Scientist: The target is a TlpA family protein disulfide reductase from Actinomycetes, with this sequence: MSDARGRRATARGPLAGITVPCLGAPGTVDLAAALAGRPALLNVWASWCTPCREEIPVLNAYAELPDAVPVVGIDVRDDATSALGLLADLDTRYPSVVDTRGTLWAALQVPNAIPASYVLRPDGSIRRVASPMVFTDPGEVARTVQRYLAEP
The starting binder, a 91-residue minibinder, is: SNRNARVVLPRVEEIDGGLEYDLEIYIEKDGEIRKRLVRLKQEIVNPNVLDFTAYIEDDNGKRTKARFSVPGDVSLDEIIDVVVDLVLALE

This is the structural model for those sequences.
């Protein structure tokens, strides 16, 4: 990946060097490297989490808006079969990874309560979305993401 | 990060399907001590999963509702920390 000045964008920030399995596809990914230089919305979820299950369709709708940043789900403390079943049931079209070793959980300092969402900024810094805890419409997602991207 | 809040728990009550807590959270903002009232409803989904609904009221009477899930092995102190963090974020 390259930055606007022709240099390769390098993975920076608290997620640098962490590799996790993709959910529902073979292989692994280093999220920081894959998203280097770009904004993103990261959503920590689990199939057993009732408000997560309610939120995922909202995030799916947001992800299809023309100005949406990439959305990546992070499945935590979950059974892979249950996680895949939920995404299929909800017709979720944005990708997720699996935090099998808890390394993303630690790096993001996830509170012991989910869902938890994070805005990844192009410089690699990460902001936890403090409010709302659960998104209820795609416009709210869009406004929230833009608010955290605009912070100094 | 350091919490800038003090918590008082004046009521814990058994309800159908779980527990209900009243919390008084005292926070410092702009040199003033402010009080936030939280009603926290705990619902046991199964032995391994707890669902929570928090109703937070600010000085102007504005109510915010927040929902979250925790694994059943998360302690009350950790859950209170989650609620405190949410209250601080609304400031």
């Amino acid at each position: 990946m390259s930055d606007a000045r022709g240099r390769r964008a390098t993975a920076r920030g608290p997620l640098a060097g962490i590799t996790v399995p993709c959910l529902g596809a073979p292989g692994t990914v280093d999220l920081a490297a894959a998203l280097a230089g770009r904004p993103a919305l990261l959503n920590v979820w689990a199939s057993w989490c009732t408000p997560c299950r309610e939120e995922i369709p909202v995030l799916n709708a947001y992800a299809e808006l023309p100005d949406a940043v990439p959305v990546v789900g992070i499945d935590v403390r979950d059974d892979a079969t249950s996680a895949l079943g939920l995404l299929a049931d909800l017709d979720t079209r944005y990708p997720s990874v699996v935090d099998t070793r808890g390394t993303l959980w630690a790096a993001l300092q996830v509170p012991n309560a989910i869902p938890a969402s994070y805005v990844l900024r192009p410089d690699g810094s990460i902001r936890r979305v403090a409010s709302p805890m659960v998104f209820t419409d795609p416009g709210e997602v869009a406004r929230t993401v833009q608010r955290y991207l605009a912070e100094p | 990060s350091n919490r800038n809040a003090r918590v008082v728990l004046p009521r814990v009550e058994e309800i159908d399907g779980g527990l209900e807590y009243d919390l008084e959270i005292y926070i410092e903002k702009d040199g003033e001590i402010r009080k936030r009232l939280v009603r926290l409803k705990q619902e046991i989904v199964n032995p391994n999963v707890l669902d929570f609904t928090a109703y937070i009221e600010d000085d102007n009477g504005k109510r915010t509702k927040a929902r979250f899930s925790v694994p059943g092995d998360v302690s009350l102190d950790e859950i209170i920390d989650v609620v405190v963090d949410l209250v601080l974020a609304l400031e």
Every structure and outcome we discuss is computed, with the effect of each mutation inferred from how a structure prediction model scores the interface; nothing here is measured.

Scientist: The first design carries two mutations, Arg3→Pro and Leu86→Gln. In the binder, Arg3 sits in a loop with no steady target contact, and Leu86, on helix 1, only grazes the target's Ala130. What's the predicted binding outcome?

Colleague: An improvement, so this design becomes the reference. Pro3 still touches nothing on the target. Gln86 gains a side-chain hydrogen bond to the backbone of Ala130 and packs against Met133. A polar side chain that can also pack may suit this spot, but the two mutations come together, so neither can be credited alone.

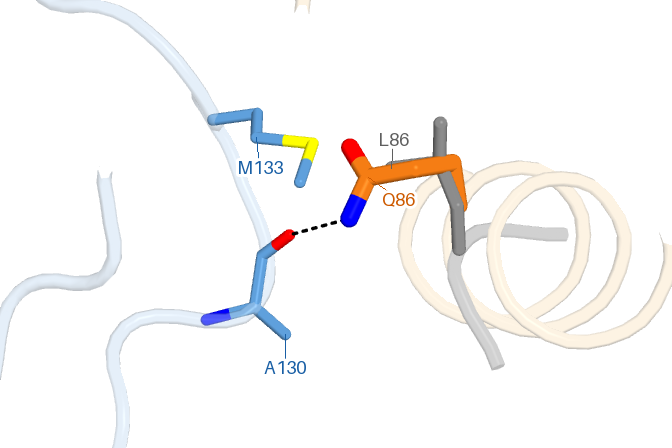
Leu86→Gln in close-up, with the old side chain in gray, the new one in orange and the target's Ala130 and Met133 in blue. In every panel, a dashed line is a polar contact in that particular model; a bond that most other predictions lack is treated as absent in the text.

Scientist: Next, Phe68→Tyr on strand 6 and Ala89→Ile on helix 1. Phe68 packs against the target's Ala113 and Met133; Ala89 rests on Ala130. Does this pair cost us anything in predicted binding?

Colleague: No real cost; predicted binding holds, and the reference stays as it is. Tyr68 keeps Ala113 but loses Met133, while Ile89 reaches Arg128 as well as Ala130. Elsewhere, the binder's Ala66 picks up Met133, and its Val74 lets go of Asn112. Small gains and losses may simply offset each other.

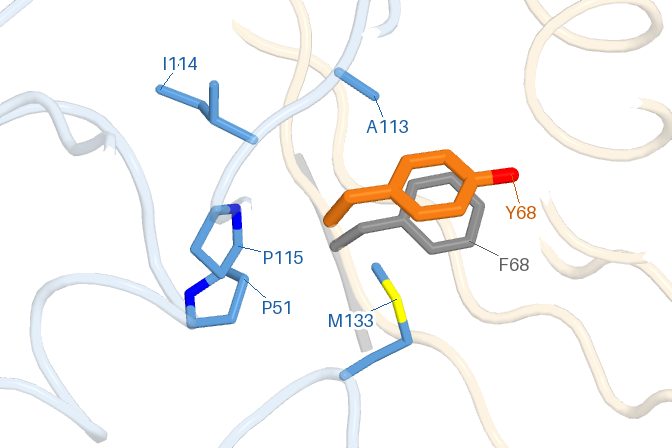
Phe68→Tyr in close-up, with the target's Pro51, Ala113, Ile114, Pro115 and Met133.

Scientist: Now two neighbors on strand 6, Phe68→Val and Ser69→Pro. Phe68 covers Ala113 and Met133. Ser69 packs against Trp48 and Cys49, and its backbone hydrogen-bonds with the backbone of the target's Ile114. Is this design expected to increase affinity?

Colleague: No; a large decrease is expected, and the reference is kept. The model can't place this complex reliably, so its new contacts can't be read. Proline fits poorly within a paired strand, which may disturb the pairing with Ile114, though the loss of Phe68 could matter too.

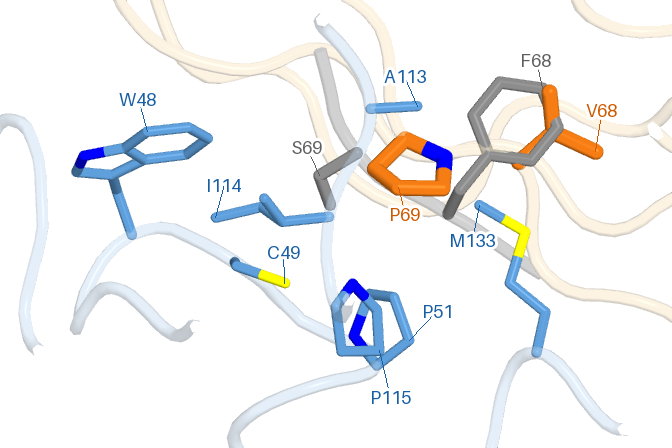
Ser69→Pro and Phe68→Val, laid onto the earlier design's pose, with the target's Trp48, Cys49, Pro51, Ala113, Ile114, Pro115 and Met133.

Scientist: On helix 1, take Asp85→Ala with Gln86→Glu. Asp85 has only a glancing contact with the target's Arg128, and Gln86 holds its hydrogen bond to the Ala130 backbone while packing against Met133. Is this design predicted to bind less well than the reference?

Colleague: Yes, less well, so the reference stands. Ala85 touches nothing steadily, and Glu86 makes only marginal contact with Ala130, Ser131 and Met133. A negative charge may suit position 86 less than a neutral amide does, but the design doesn't separate the two mutations.

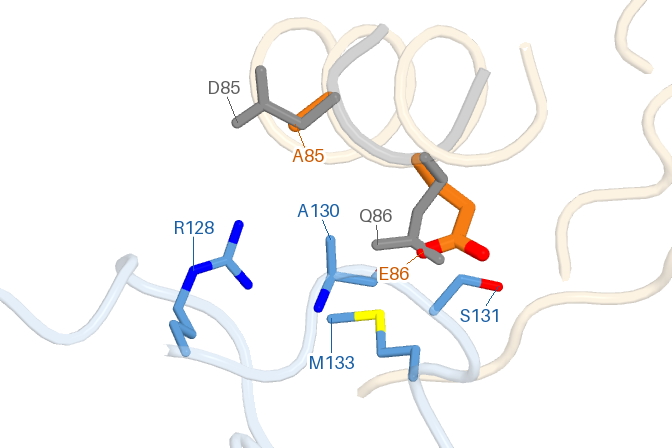
Gln86→Glu and Asp85→Ala in close-up, with the target's Arg128, Ala130, Ser131 and Met133.

Scientist: The same two positions again, now as Asp85→Glu and Gln86→Met. The starting contacts are those just described: a faint touch on Arg128 from Asp85, and a hydrogen bond plus packing from Gln86. What's the predicted outcome?

Colleague: A reduction, and the reference carries on unchanged. Glu85 forms a salt bridge with Arg128, while Met86 still packs against Met133 but has no hydrogen bond to Ala130. One contact is gained and one lost, and the contacts don't settle which mutation drives the result.

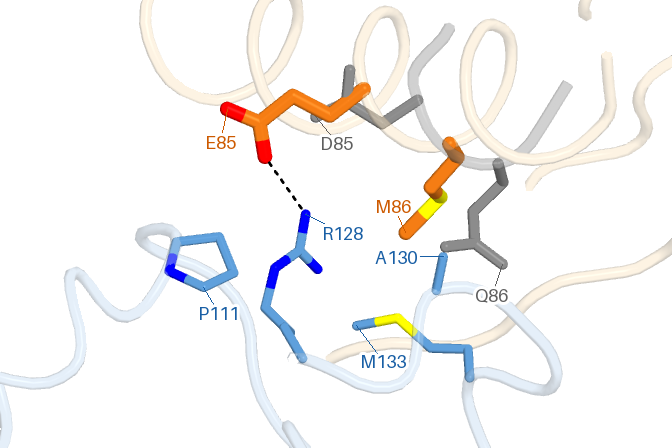
Gln86→Met and Asp85→Glu in close-up, with the target's Pro111, Arg128, Ala130 and Met133.

Scientist: Consider Arg67→Glu on strand 6 with Leu90→Asp near the end of helix 1. Arg67 packs against the target's Pro51 and forms a salt bridge with Glu54; Leu90 barely reaches Ser131. Does this cost us predicted binding?

Colleague: Yes, predicted binding is reduced, and the reference is retained. Glu67 now sits close to Glu54, and Asp90 makes the same marginal contact as Leu90 did. Like charges repel, so position 67 is the likelier source of the loss, though Leu90→Asp isn't tested alone.

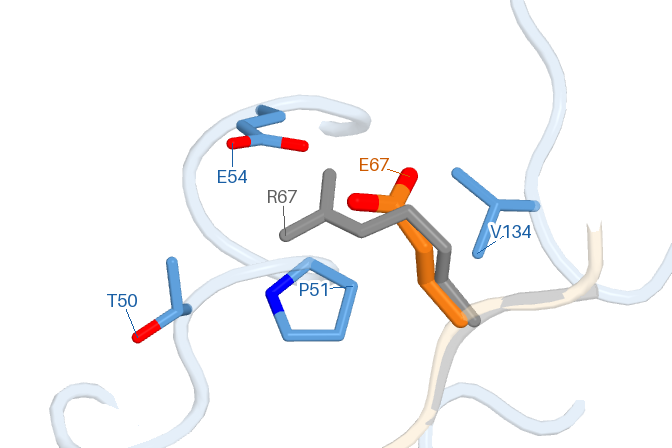
Arg67→Glu in close-up, with the target's Thr50, Pro51, Glu54 and Val134.

Scientist: What about larger aromatics, Arg67→Phe and Val82→Trp? Arg67 has its Pro51 packing and Glu54 salt bridge. Val82, on helix 1, packs against Ala113 and Met133. Is an increase in affinity expected?

Colleague: No; a large decrease is expected, and the reference doesn't change. Phe67 packs against Thr50 and Pro51 but can't form the salt bridge. Trp82 adds Pro111 to its contacts, yet Gln86 loses both of its contacts and Ala89 loses Ala130. The bulk of tryptophan may push the helix contacts out of place.

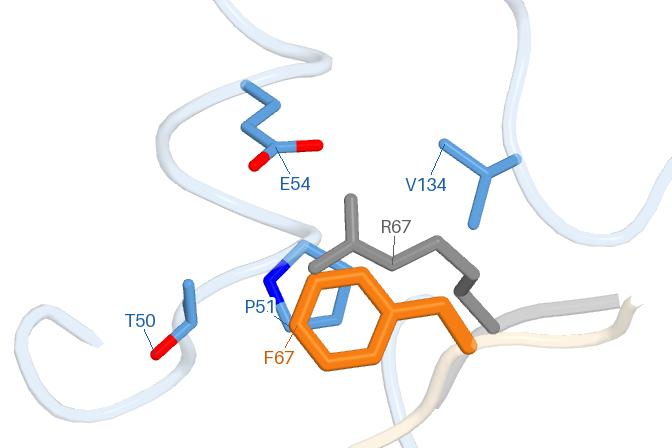
Arg67→Phe in close-up, with the target's Thr50, Pro51, Glu54 and Val134.

Scientist: Then Phe68→Lys with Asp85→Gly. Phe68 packs against Ala113 and Met133, and Asp85 only brushes Arg128. Is this design predicted to bind the target less well than the reference?

Colleague: Yes, far less well, so we keep the reference. The model gives no dependable placement, leaving no new contacts to interpret. A charged lysine is probably a poor substitute for phenylalanine against nonpolar Ala113 and Met133, but glycine in a helix could also contribute.

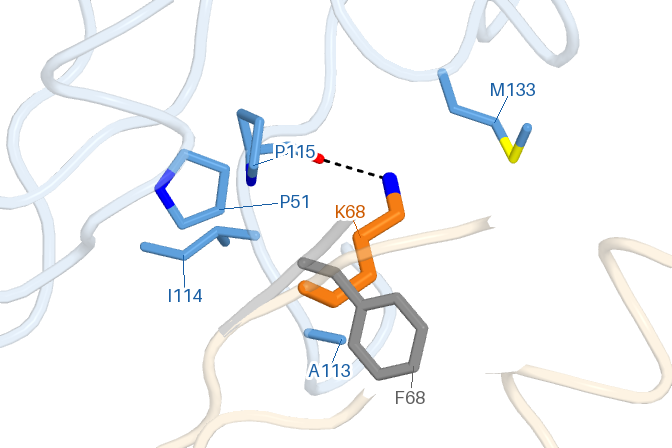
Phe68→Lys in close-up, with the target's Pro51, Ala113, Ile114, Pro115 and Met133.

Scientist: Now Val74→Asn and Val82→Leu. Val74, in the loop before helix 1, packs against the target's Asn112; Val82 packs against Ala113 and Met133. What's the predicted binding outcome?

Colleague: A reduction, with the reference left in place. Asn74 packs against Asn112 and hydrogen-bonds to both its side chain and its backbone. Leu82 touches Pro111 and Ala113 but gives up Met133, and the binder's Glu78 loses its hydrogen bond to Asn112. That loss may offset what Asn74 gains.

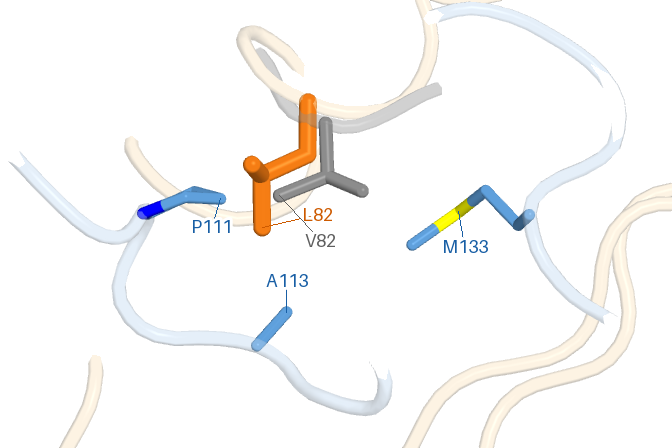
Val82→Leu in close-up, with the target's Pro111, Ala113 and Met133.

Scientist: Phe68→Val returns, this time with Leu90→His. Phe68 covers Ala113 and Met133, and Leu90 has its slight contact with Ser131. Does the pair cost us anything in predicted binding?

Colleague: Yes, a large loss is predicted, and the reference remains. Again the model finds no trustworthy arrangement, so the new contacts are unknown. Valine is smaller than phenylalanine and may fill the space over Ala113 and Met133 less well, though histidine's share is unresolved.

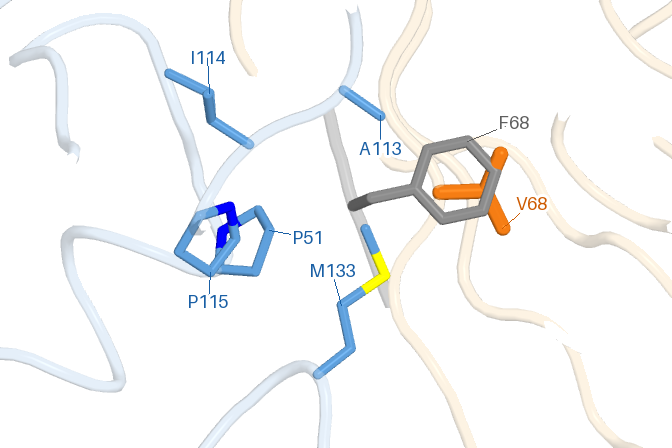
Phe68→Val, laid onto the earlier design's pose, with the target's Pro51, Ala113, Ile114, Pro115 and Met133.

Scientist: Try Arg67→Gln with Gln86→Asp. Arg67 supplies the Pro51 packing and the Glu54 salt bridge; Gln86 supplies the hydrogen bond to Ala130 and packing on Met133. Is this expected to increase affinity?

Colleague: No; a large decrease is expected, and the reference holds its place. Gln67 still packs against Pro51 but has no charge to pair with Glu54. Asp86 is shorter and only skims Met133. Contacts weaken at both positions, so the loss can't be assigned to one.

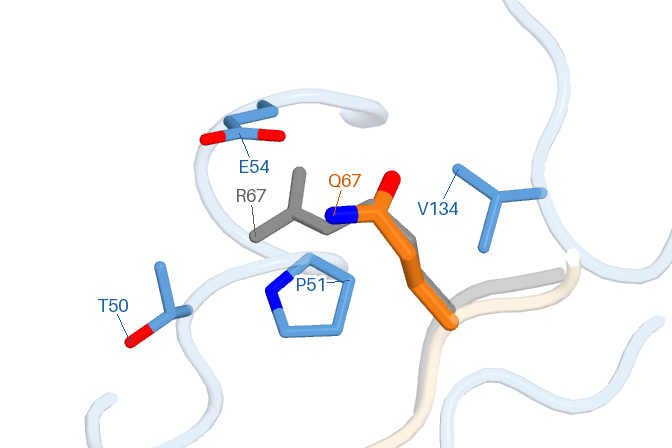
Arg67→Gln in close-up, with the target's Thr50, Pro51, Glu54 and Val134.

Scientist: A gentler-looking pair is Arg67→Lys and Phe68→Tyr, which keeps a positive charge at 67 and an aromatic ring at 68. The old contacts are Pro51 and Glu54 for Arg67, and Ala113 and Met133 for Phe68. Is predicted binding weaker than the reference's?

Colleague: Yes, much weaker, so the reference isn't replaced. Yet Lys67 keeps both the packing and the salt bridge, and Tyr68 keeps both of its partners. The listed loss is Gln86's hydrogen bond to Ala130. These contacts don't adequately explain so large a drop.

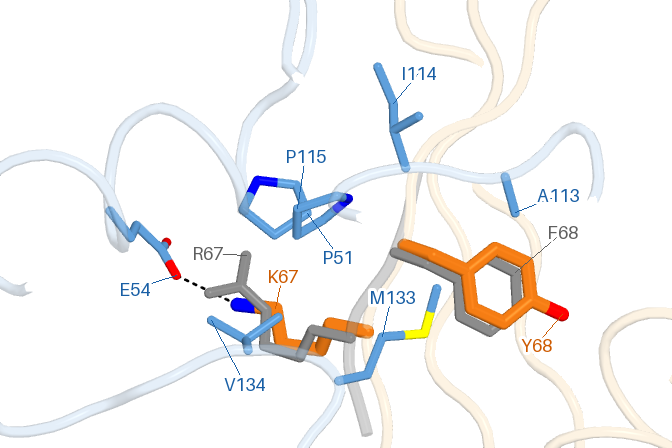
Arg67→Lys and Phe68→Tyr in close-up, with the target's Pro51, Glu54, Ala113, Ile114, Pro115, Met133 and Val134.

Scientist: Next is Arg67→Asp with Gln86→Glu. Arg67 bridges to Glu54 and packs against Pro51, while Gln86 bonds to the Ala130 backbone and packs against Met133. What's the predicted outcome?

Colleague: A large reduction; the reference stays. The model can't settle on a pose, so there are no contacts to compare. Replacing a positive charge with a negative one opposite Glu54 is unfavorable in principle, but Gln86→Glu is present too.

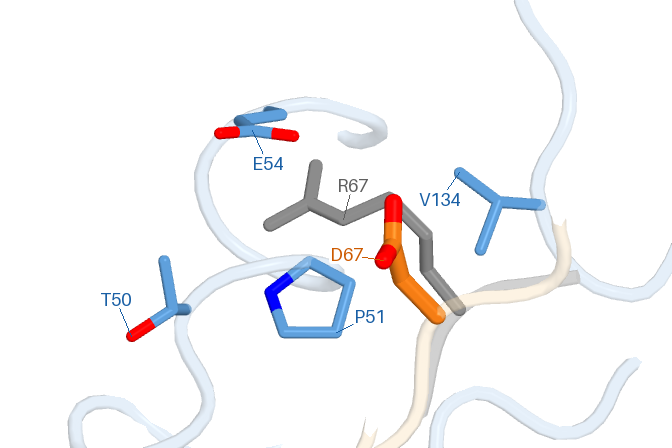
Arg67→Asp in close-up, with the target's Thr50, Pro51, Glu54 and Val134.

Scientist: Leu19→Lys and Gln86→Ala come next. Leu19 lies on strand 3 with no steady target contact; Gln86 has its hydrogen bond to Ala130 and packing on Met133. Does trimming that side chain cost us predicted binding?

Colleague: No clear cost; predicted binding is about level, and the reference is unchanged. Lys19 remains clear of the target, and Ala86 barely reaches Met133. So the Gln86 contacts may matter less than they appear to, unless Leu19→Lys compensates for their loss.

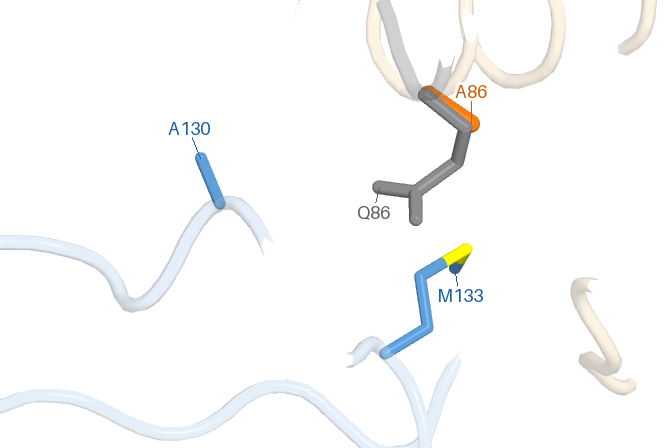
Gln86→Ala in close-up, with the target's Ala130 and Met133.

Scientist: Consider Pro71→Leu at the end of strand 6 with Asp85→Glu on helix 1. Pro71 packs against the target's Trp48 and Arg77, and Asp85 makes its faint contact with Arg128. Is an increase in affinity expected?

Colleague: Yes, an increase is expected, and this design becomes the new reference. Leu71 packs against the same Trp48 and Arg77, while Glu85 forms a salt bridge with Arg128. The longer acidic side chain may help by reaching that positive charge, but leucine's contribution isn't separated from it.

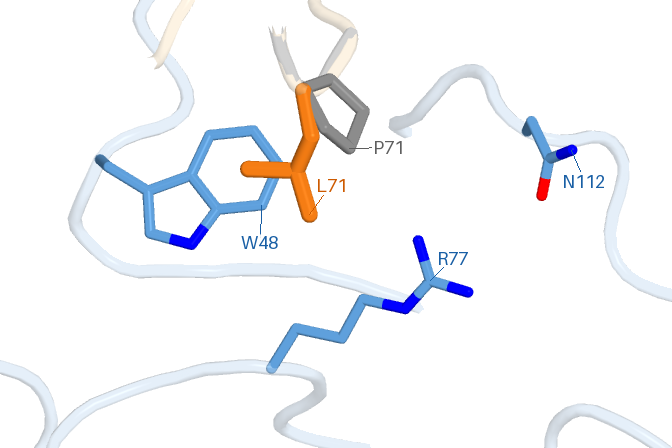
Pro71→Leu in close-up, with the target's Trp48, Arg77 and Asn112.

Scientist: On this new reference, take Arg67→Tyr and Phe68→Val. Arg67 still has Pro51 and its salt bridge with Glu54; Phe68 still packs against Ala113 and Met133. Is the design predicted to bind less well?

Colleague: Yes, less well, so the reference with Leu71 and Glu85 is kept. Tyr67 packs against Thr50 and Pro51 without the salt bridge. Val68 touches Ala113, Ile114 and Met133, but Val82 loses Ala113. Losing the charge pair is a plausible reason, with Phe68→Val a possible contributor.

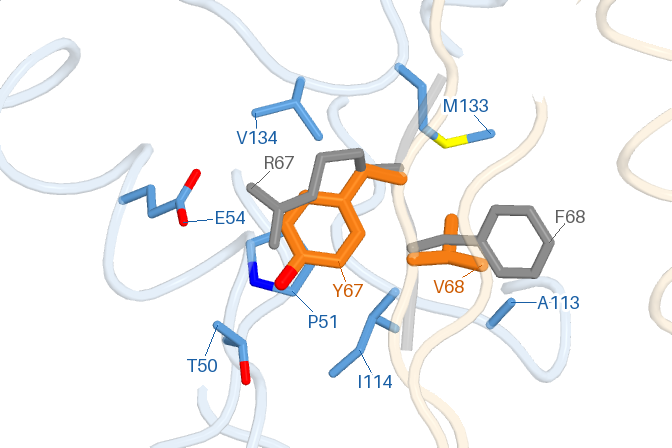
Arg67→Tyr and Phe68→Val in close-up, with the target's Thr50, Pro51, Glu54, Ala113, Ile114, Met133 and Val134.

Scientist: Now Val70→Leu on strand 6 with Glu85→Asp on helix 1. Val70 packs against the target's Ala113, and Glu85 holds the salt bridge with Arg128. What's the predicted binding outcome?

Colleague: A large reduction, and the reference stands. Leu70 contacts Asn112 as well as Ala113, and Asp85 still forms the salt bridge, but the binder's Val74 loses its packing on Asn112. Leucine's extra bulk may crowd this area, though the design doesn't isolate it.

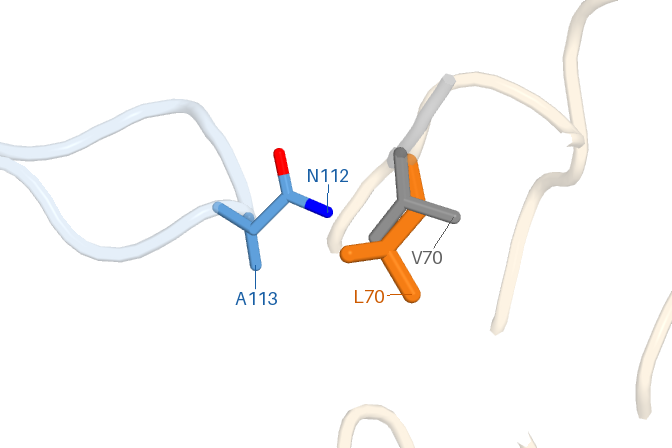
Val70→Leu in close-up, with the target's Asn112 and Ala113.

Scientist: Finally for this exchange, Gln42→Met on strand 4 and Leu50→His on strand 5. Neither old residue has a steady contact with the target. Does changing them cost us predicted binding?

Colleague: No, predicted binding improves, and the design becomes the reference. Met42 and His50 don't make steady target contacts either, so the interface contacts offer no explanation for the gain.

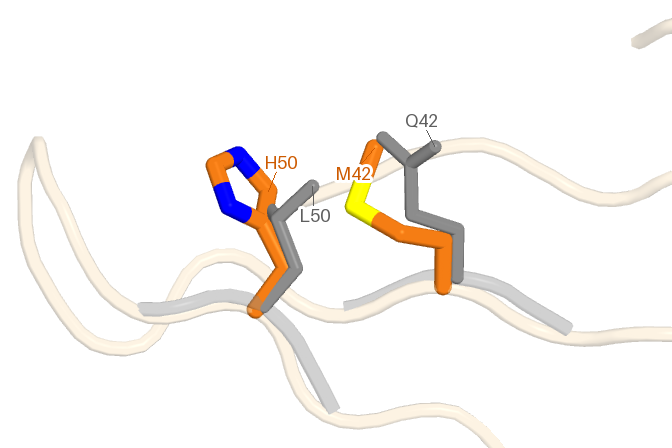
Gln42→Met and Leu50→His in close-up; no target residue is close enough to be drawn.

Scientist: Which design leads overall, then, and what does it carry?

Colleague: This latest one, predicted to be far better than the start. It combines Arg3→Pro, Leu86→Gln, Pro71→Leu, Asp85→Glu, Gln42→Met and Leu50→His. Its sequence is: SNPNARVVLPRVEEIDGGLEYDLEIYIEKDGEIRKRLVRLKMEIVNPNVHDFTAYIEDDNGKRTKARFSVLGDVSLDEIIDVVVEQVLALE

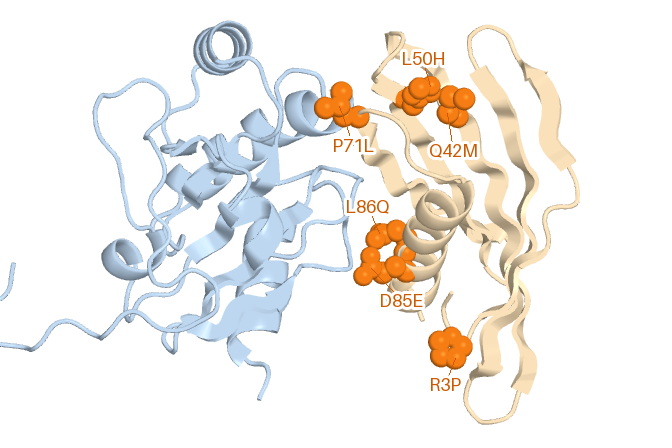
The whole final complex, with the target in pale blue, the binder in pale orange and the side chains that differ from the start as orange spheres.

Scientist: What does this target want from a binder?

Colleague: The predictions favor keeping strand 6 largely intact. At 67, they favor arginine, which packs against Pro51 and pairs with Glu54. Every replacement there comes with a loss, including lysine, which keeps both contacts, so charge alone isn't a sufficient rule. Each was paired with another mutation, however.

At 68, phenylalanine suits nonpolar Ala113 and Met133. Designs with valine or lysine fare worse; tyrosine is tolerated in one pairing but not in another. Ser69 is best left alone, given its backbone pairing with Ile114, and proline there is a risk. Val70 is better not enlarged to leucine. At 71, leucine is compatible with a gain and keeps the packing on Trp48 and Arg77.

On helix 1, a compact valine at 82 looks safer than leucine or tryptophan. An acidic residue at 85 can pair with Arg128, and glutamate features in one gain, but also in one loss alongside Gln86→Met. At 86, glutamine is a good choice but not proven essential: the alanine design holds level, while those with acidic residues or methionine do worse. Ala89 has some room, since isoleucine is tolerated there in one pairing.

Around Asn112, the predictions favor keeping Val74 and Glu78 working together, since added hydrogen bonds at 74 don't rescue that design. And positions away from the interface deserve attention too: mutations at 42 and 50 accompany a predicted gain that target contacts can't explain.